# Fitting a minibinder to an Asgard TrmB-domain protein

The surface this binder covers is mostly helical, with aromatic, positively charged and small polar side chains lying close together, bordered by strands and loops. It belongs to a transcription regulator TrmB N-terminal domain-containing protein from the Asgard group, and the sequence used may be just one domain of it.

Target: MSKKSKIIFEAEKIKSEMTLEEIVAVIATGDRNSPEYGLTLMILKSLVTGNRSISKNEMYDMFMRNREHISKASFYRILNRLIDRGMVVFDEERQIYAPSVIFSNSLQKLAIAWESLALWL

Starting design, a 94-residue minibinder: GKITAKQLHEKLDIALDPAEEDAMEVYSYLSRKFGGLIDYVVMAADAEEAGKEEKAEEYDGLISQEDKKAISKTLDEMIVELKAEKARKALLNQ

The two are predicted to dock like this:
């Protein structure tokens, strides 16, 4: 049971063409100066560029590069939140993190559910 | 006495052994077992480090003493297992 998900947005600011920075502001925190924003953006950027995956060791190296600004527990809390939301998946067979569309699919389901109630369809 | 989120965070820090690449597996296990309560432990500690004592107390207060006891017990068990594993590795390296 997750009671911690918080997504803050104004409907008129959601567009089909959003930068990753804009997306992180919605799904993590609107405070773009916060450590949470910066780390969320860094993790997601590493996963949506290049080979679209990072190894378990590369993820740990990312923590190590930032350990003076955030605790190990805080880093893995942020990573766990992204996995919990379905934006990141850990592939146990390959030992890699990769982007996941589970988040997108879940939002589509929520949109359909609300639309059904609001439009009685 | 009463268990604080700070005390839990100290144990969590040990359980997340910085020499091991398994930190995500440990955090994921705790998150599955305790849900968002483990996050409140971390957030309370972060707020305290940032000097936001009212926020730290708020997060601490979101965890009941019963839940704090359960988290503490689980962390103690994990720390015992980690110490046993380190002792085995040290013995094999001799």
């Amino acid at each position: 049971m997750s009671k911690k998900s918080k997504i803050i947005f104004e409907a008129e600011k959601i567009k089909s063409e959003m930068t990753l920075e804009e997306i992180v502001a919605v799904i993590a925190t609107g405070d773009r100066n916060s450590p949470e924003y910066g780390l969320t953006l860094m993790i997601l950027k590493s996963l949506v560029t290049g080979n679209r995956s990072i190894s378990k060791n590369e993820m740990y190296d990312m923590f190590m590069r930032n350990r003076e600004h955030i605790s190990k527990a805080s880093f893995y809390r942020i990573l766990n939140r992204l996995i919990d939301r379905g934006m990141v998946v850990f592939d146990e067979e390959r030992q890699i993190y990769a982007p996941s569309v589970i988040f997108s699919n879940s939002l589509q389901k929520l949109a359909i559910a609300w639309e059904s109630l609001a439009l009685w369809l | 006495g009463k268990i604080t989120a700070k005390q839990l965070h100290e144990k969590l820090d040990i359980a997340l052994d910085p020499a091991e690449e398994d930190a995500m597996e440990v955090y994921s296990y705790l998150s599955r077992k305790f849900g968002g309560l483990i996050d409140y432990v971390v957030m309370a500690a972060d707020a305290e480090e940032a000097g936001k004592e009212e926020k730290a107390e708020e997060y601490d207060g979101l965890i009941s003493q019963e839940d704090k006891k359960a988290i503490s017990k689980t962390l103690d068990e994990m720390i015992v297992e980690l110490k046993a594993e380190k002792a085995r590795k040290a013995l094999l390296n001799q």

Every structure and outcome here is a computed prediction, with no lab measurement behind it. Each variant is built on the running best and compared with it. Substitutions are always in the binder.

## 1. S31K+K55E

Q: The binder's Ser31, in helix 2, hydrogen-bonds to the target's Asn80, while Lys55 in helix 4 has no steady contact. Would S31K+K55E be a step backward?

A: No, the prediction is more like standing still. Lys31 keeps the hydrogen bond and adds a salt bridge to the target's Asp84, while Glu55 finds no partner. Exposed salt bridges often gain little because water competes for both charges, which may apply here. The starting design stays.

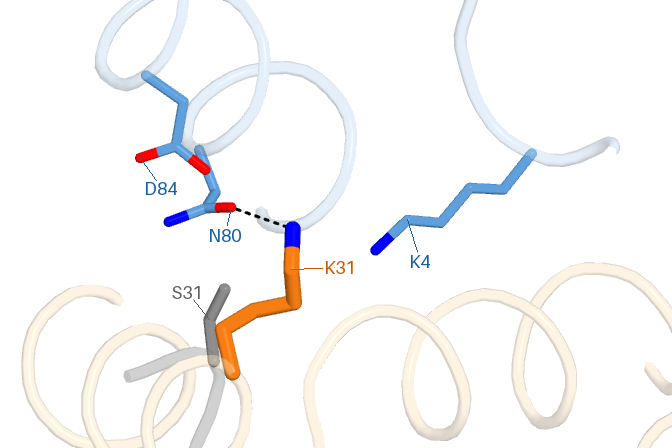
S31K with the target's Lys4, Asn80 and Asp84, showing the old side chain in gray, the new one in orange and target residues in blue. These views use one predicted model apiece and draw its polar contacts as dashes; some don't hold up in repeat predictions, and the text doesn't count them.

## 2. L12F+L16G

Q: In the binder's helix 1, Leu12 rests on the target's Ala73, and Leu16 on Lys72 and Ala73. Does L12F+L16G improve or worsen binding?

A: It greatly worsens predicted binding, and no reliable pose emerges. Phenylalanine may crowd the site, while glycine removes a nonpolar contact and can loosen a helix. Either could be responsible.

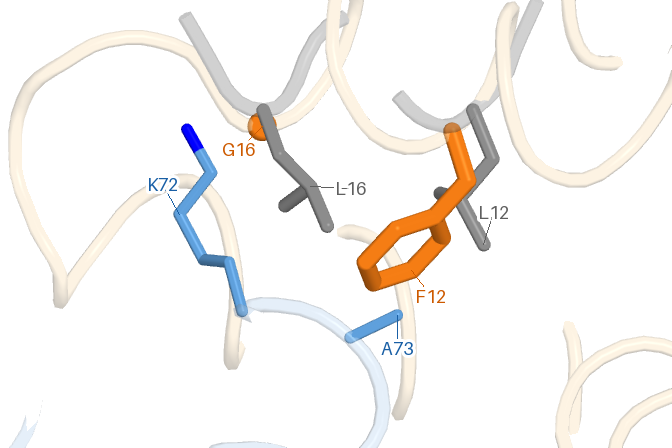
L12F and L16G with the target's Lys72 and Ala73.

## 3. M24G+S31K+K55E

Q: The binder's Met24, in helix 2, lies against the target's Tyr76, Leu79 and Ile83. How is binding affected by M24G together with S31K+K55E?

A: Very positively, in the model, and this becomes the running best. Gly24 only grazes the target's Tyr76 and Tyr97, but the pose shifts. The binder's Glu25 now meets the target's Phe90, and Lys31 nestles against Asn80 while making the bonds seen in variant 1.

The other two substitutions were neutral without it, so M24G makes the difference in this combination. Methionine probably propped the helix away from a better fit.

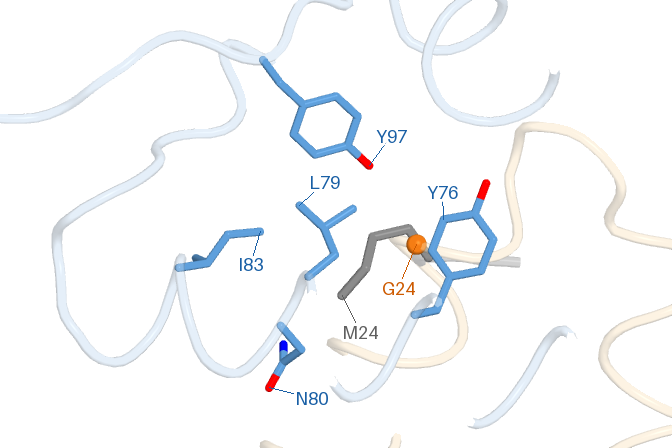
M24G with the target's Tyr76, Leu79, Asn80, Ile83 and Tyr97.

## 4. E21K+A23G+L62M

Q: The binder's loop residue Glu21 touches the target's Lys56, Asn57 and Tyr60, and Ala23 touches Lys72 and Tyr76. Leu62 in helix 4 has no steady partner. Good or bad for binding: E21K+A23G+L62M?

A: Neither, as predicted, so the running best stays. Lys21 and Met62 make no lasting contact, and Gly23 just brushes the target's Tyr76. Salt bridges to the target's Lys56 disappear, but the binder's Asp13 gains a backbone hydrogen bond to Lys72 and its Pro18 meets Tyr60. This region seems able to trade contacts.

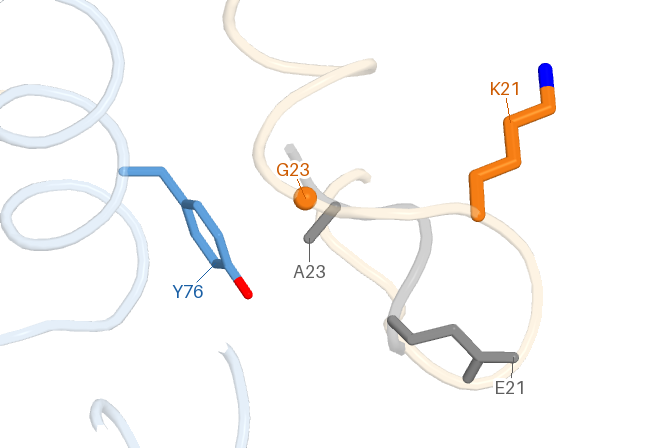
E21K and A23G with the target's Tyr76, the old binder laid onto the new pose.

## 5. L16V+K31F

Q: The binder's Leu16 touches the target's Lys72 and Ala73, and Lys31 bonds to Asn80 and Asp84. Would L16V+K31F be a step backward?

A: Yes, predicted binding falls sharply. Val16 keeps its contact and backbone hydrogen bond with the target's Lys72 but no longer reaches Ala73. Phe31 lies against Asn80 and Asp84 without bonding to them. Lost packing and a greasy ring on a polar patch are both plausible costs.

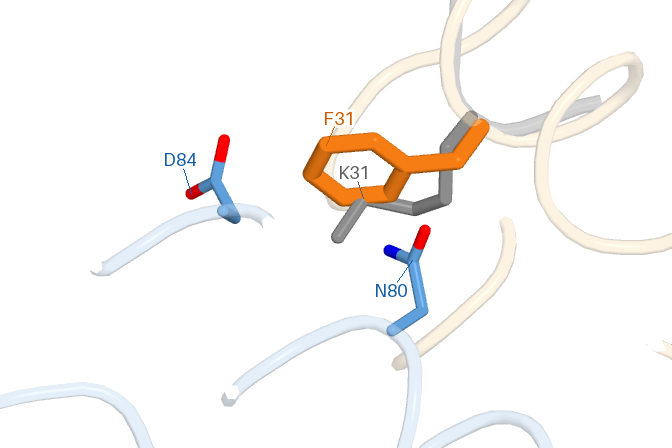
K31F with the target's Asn80 and Asp84.

## 6. G24A+Y27G

Q: In the binder's helix 2, Gly24 skims the target's Tyr76 and Tyr97, while Tyr27 spreads across Tyr76, Arg77 and Asn80. Does G24A+Y27G improve or worsen binding?

A: The prediction is much worse, with no trustworthy pose. Removing a large ring from the middle of the interface is a likely cause, though alanine's added methyl could also interfere.

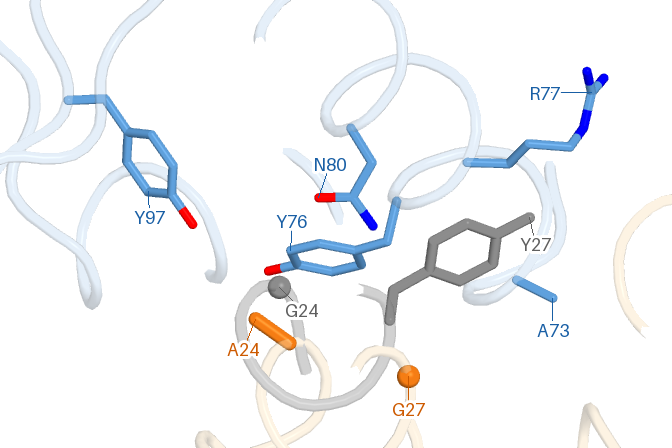
G24A and Y27G with the target's Ala73, Tyr76, Arg77, Asn80 and Tyr97.

## 7. E20V+L62M

Q: The binder's loop residue Glu20 leans on the target's Tyr60, and Leu62 has no steady contact. How is binding affected by E20V+L62M?

A: In the model it isn't, really, and neither substitution is kept. Val20 lets go of the target's Tyr60, which the binder's Pro18 picks up, and Met62 reaches the target's Lys3. As in variant 4, the loop's neighbors appear to compensate.

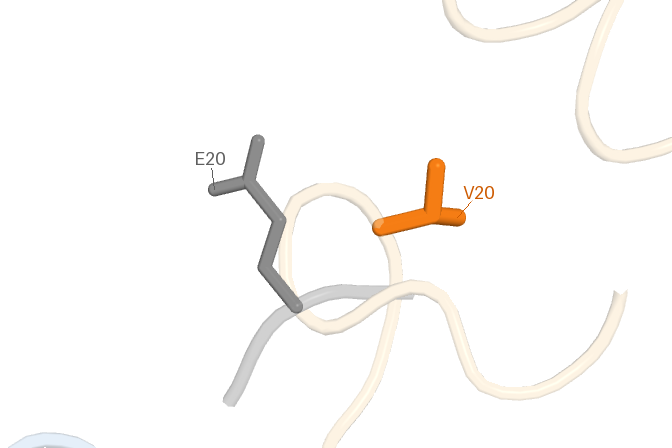
E20V, with the old binder laid onto the new pose and no target residue near enough to draw.

## 8. D13L+Y40N+V42T

Q: The binder's Asp13, in helix 1, grazes the target's Ala73. In helix 3, Tyr40 has no steady partner, and Val42 sits against the target's Ala73, Ser74 and Arg77. Good or bad: D13L+Y40N+V42T?

A: Bad for predicted binding. Leu13 only brushes the target's Ser71 and Ala73, Asn40 stays out of contact, and Thr42 keeps valine's partners. The contacts don't explain the decline, though partly burying threonine's hydroxyl could carry a cost.

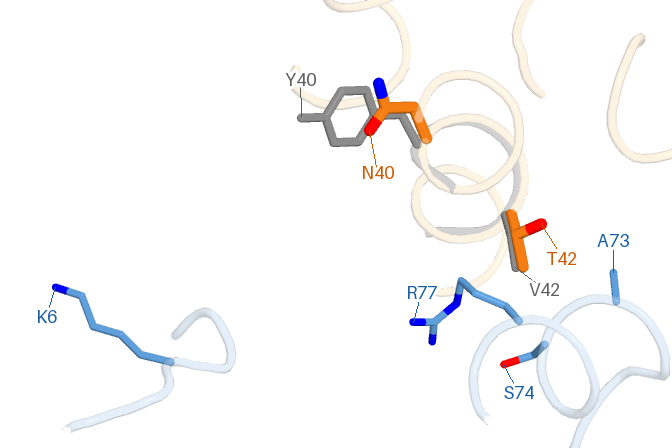
Y40N and V42T with the target's Lys6, Ala73, Ser74 and Arg77.

## 9. Y27T+K31W

Q: The binder's Tyr27 covers the target's Tyr76, Arg77 and Asn80. A helical turn away, Lys31 holds Asn80 and Asp84. Would Y27T+K31W be a step backward?

A: Yes, a long one in the prediction, which settles on no dependable pose. Threonine probably cannot cover what tyrosine did, and tryptophan may be too bulky and nonpolar for its patch.

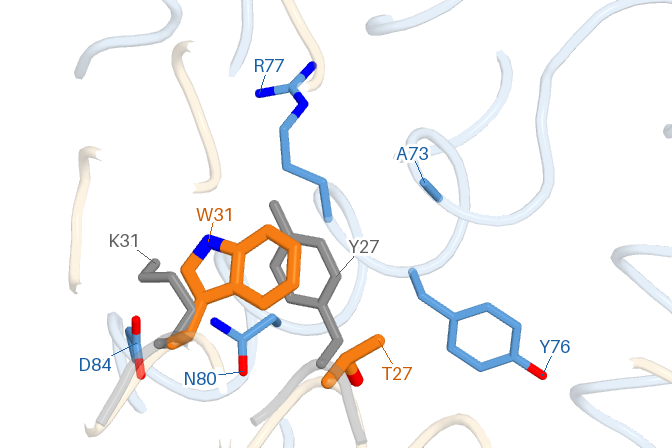
Y27T and K31W with the target's Ala73, Tyr76, Arg77, Asn80 and Asp84.

## 10. E21P+G24L

Q: The binder's Glu21 contacts the target's Lys56, Asn57 and Tyr60, and Gly24 sits lightly by Tyr76 and Tyr97. Does E21P+G24L improve or worsen binding?

A: It worsens predicted binding. Pro21 touches the target's Tyr60 and makes a backbone hydrogen bond to Tyr76, while Leu24 presses against Tyr76, Leu79, Asn80, Ile83 and Tyr97. Yet the binder's Glu25 loses the Phe90 contact that arrived with M24G. Leucine may act as a prop, much like methionine, although proline could share the blame. More contacts need not mean a better fit.

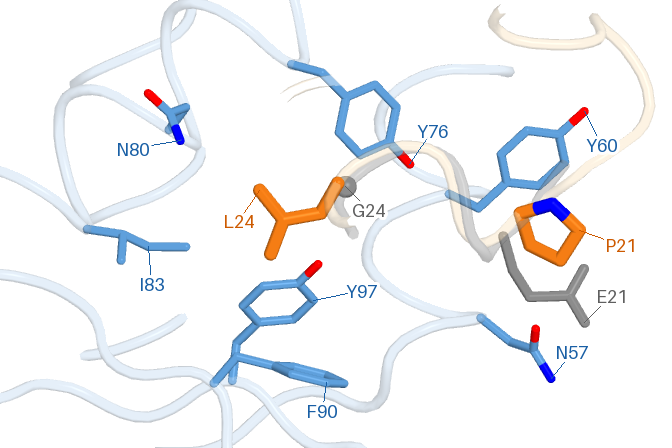
E21P and G24L with the target's Asn57, Tyr60, Tyr76, Asn80, Ile83, Phe90 and Tyr97.

## 11. L12K+E21D+E55G

Q: The binder's Leu12 touches the target's Ala73, Glu21 touches Lys56, Asn57 and Tyr60, and Glu55 has no steady partner. How is binding affected by L12K+E21D+E55G?

A: Very negatively, as modelled, and the pose becomes uncertain. Position 21 accepted a charge reversal in variant 4, so suspicion falls more on a charge replacing nonpolar Leu12, or on glycine weakening helix 4.

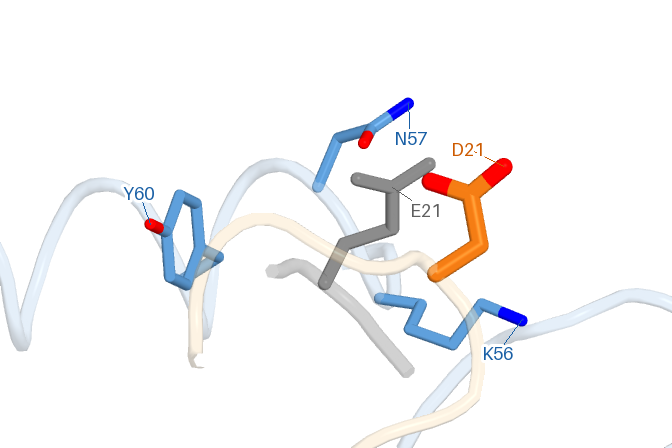
E21D with the target's Lys56, Asn57 and Tyr60, the variant laid onto the earlier design's pose.

## 12. P18V+A23S

Q: The binder's Pro18, at the end of helix 1, has no steady contact, and Ala23 in helix 2 touches the target's Lys72 and Tyr76. Good or bad: P18V+A23S?

A: Good for predicted binding, and both substitutions join the running best. Val18 stays clear of the target, and Ser23 keeps Tyr76 but releases Lys72. That lysine now forms a salt bridge with the binder's Asp17, and the binder's Leu62 meets the target's Met1. A small backbone adjustment may allow this, but neither substitution is tested alone.

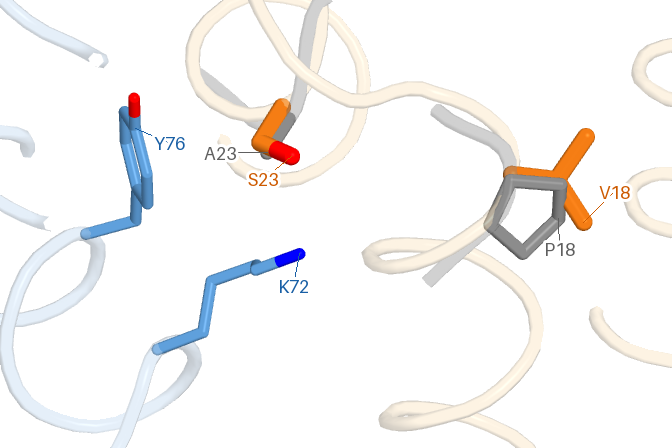
P18V and A23S with the target's Lys72 and Tyr76.

## 13. K31L+D39P

Q: The binder's Lys31 bonds to the target's Asn80 and Asp84, and Asp39 in helix 3 lies against Arg77. Would K31L+D39P be a step backward?

A: Yes, predicted binding drops steeply. Leu31 touches the target's Asn80 but makes neither bond, and the binder's Ser28 also loses its hydrogen bond to Asn80. Pro39 still meets Arg77, but it removes a complementary charge and may strain its helix.

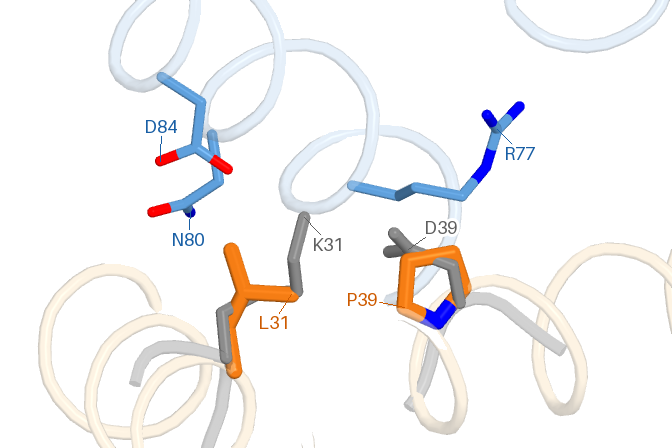
K31L and D39P with the target's Arg77, Asn80 and Asp84.

## 14. S23T+K31R

Q: The binder's Ser23 rests on the target's Tyr76, and Lys31 links Asn80 and Asp84. Does the conservative pair S23T+K31R improve or worsen binding?

A: It worsens it in the model. Thr23 touches the target's Lys72 as well as Tyr76, and the binder's Glu21 slips off Lys56. Arg31 keeps the salt bridge to Asp84 but not the hydrogen bond to Asn80. Both new side chains are bulkier, and either may disturb a close fit.

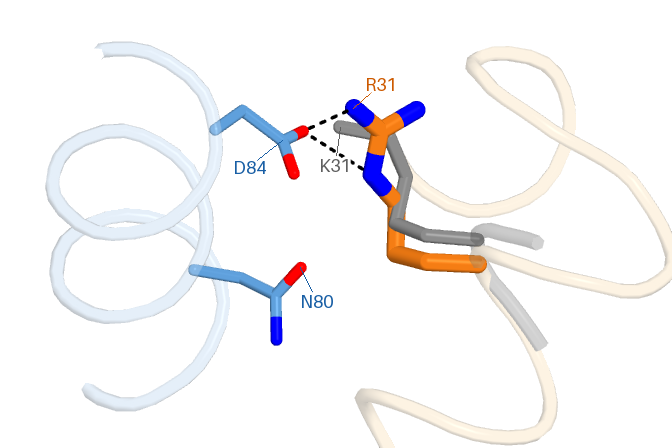
K31R with the target's Asn80 and Asp84.

## 15. D17E+Y27W

Q: The binder's Asp17, in helix 1, pairs with the target's Lys72, and Tyr27 lies over Tyr76, Arg77 and Asn80. How is binding affected by D17E+Y27W?

A: Very negatively, by prediction. Both new residues keep their predecessors' partners, but the binder's Ser28 and Lys31 lose their hydrogen bonds to the target's Asn80. The larger ring may push that part of helix 2 away, though an effect of Glu17 cannot be excluded.

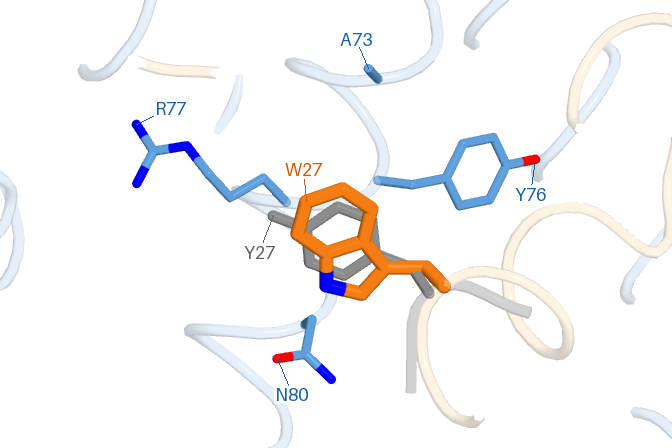
Y27W with the target's Ala73, Tyr76, Arg77 and Asn80.

## 16. K31H+E58V

Q: The binder's Lys31 bonds to the target's Asn80 and Asp84, while Glu58 in helix 4 grazes Met1 and Ser2. Good or bad: K31H+E58V?

A: Neither good nor bad in the prediction, so the running best stays. His31 touches the target's Asn80 without either of lysine's bonds, and Val58 brushes Met1. Unless valine compensates, those bonds look dispensable, and a polar side chain that fits may be enough at position 31.

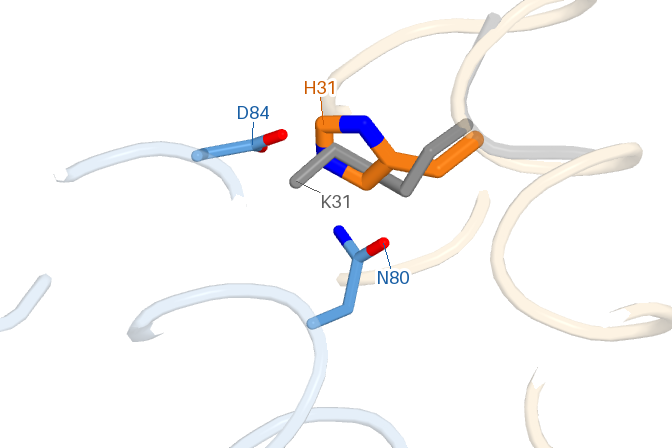
K31H with the target's Asn80 and Asp84.

## What this target wants

The best design overall is variant 12, which carries P18V+A23S+M24G+S31K+K55E. It has a confidently modelled interface and is predicted to bind far better than the starting design.

Final design: GKITAKQLHEKLDIALDVAEEDSGEVYSYLKRKFGGLIDYVVMAADAEEAGKEEEAEEYDGLISQEDKKAISKTLDEMIVELKAEKARKALLNQ

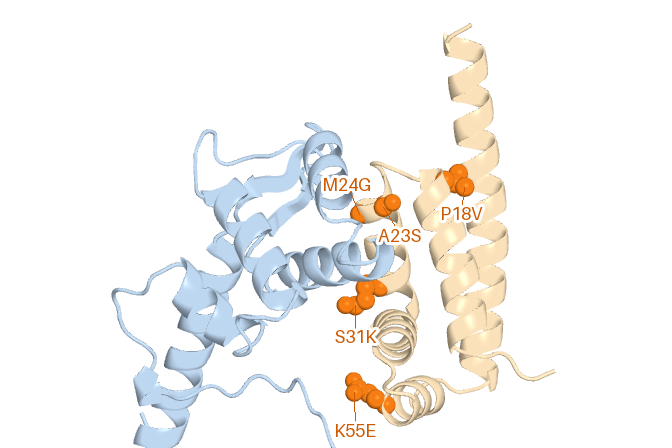
The final complex, with the target in pale blue, the binder in pale orange and side chains that differ from the start as orange spheres.

The predictions favor a binder whose helix 2 fits closely along the target's Tyr76, Arg77 and Asn80. The clearest evidence is for glycine at binder position 24, where leaving room appears better than adding packing. They also favor a small residue such as serine at 23, tyrosine at 27, and polar residues at 28 and 31 facing the target's Asn80. Lysine or histidine seems to serve at 31, though arginine appears in a weaker variant.

Around that center, the favored design keeps leucines at binder positions 12 and 16, with Leu16 and Val42 against the target's Ala73. Its acidic Asp17, Asp22, Glu25 and Glu55 pair with the target's lysines, Asp39 faces Arg77, and Asp46 hydrogen-bonds to Ser74. Binder positions 20, 21 and 62 look more forgiving.

The predictions argue against bulk at position 24, a smaller or larger replacement for Tyr27, greasy side chains at 31, and disturbing the helix 1 leucines. Most of these warnings come from combined substitutions, so the blame on any single position remains an inference.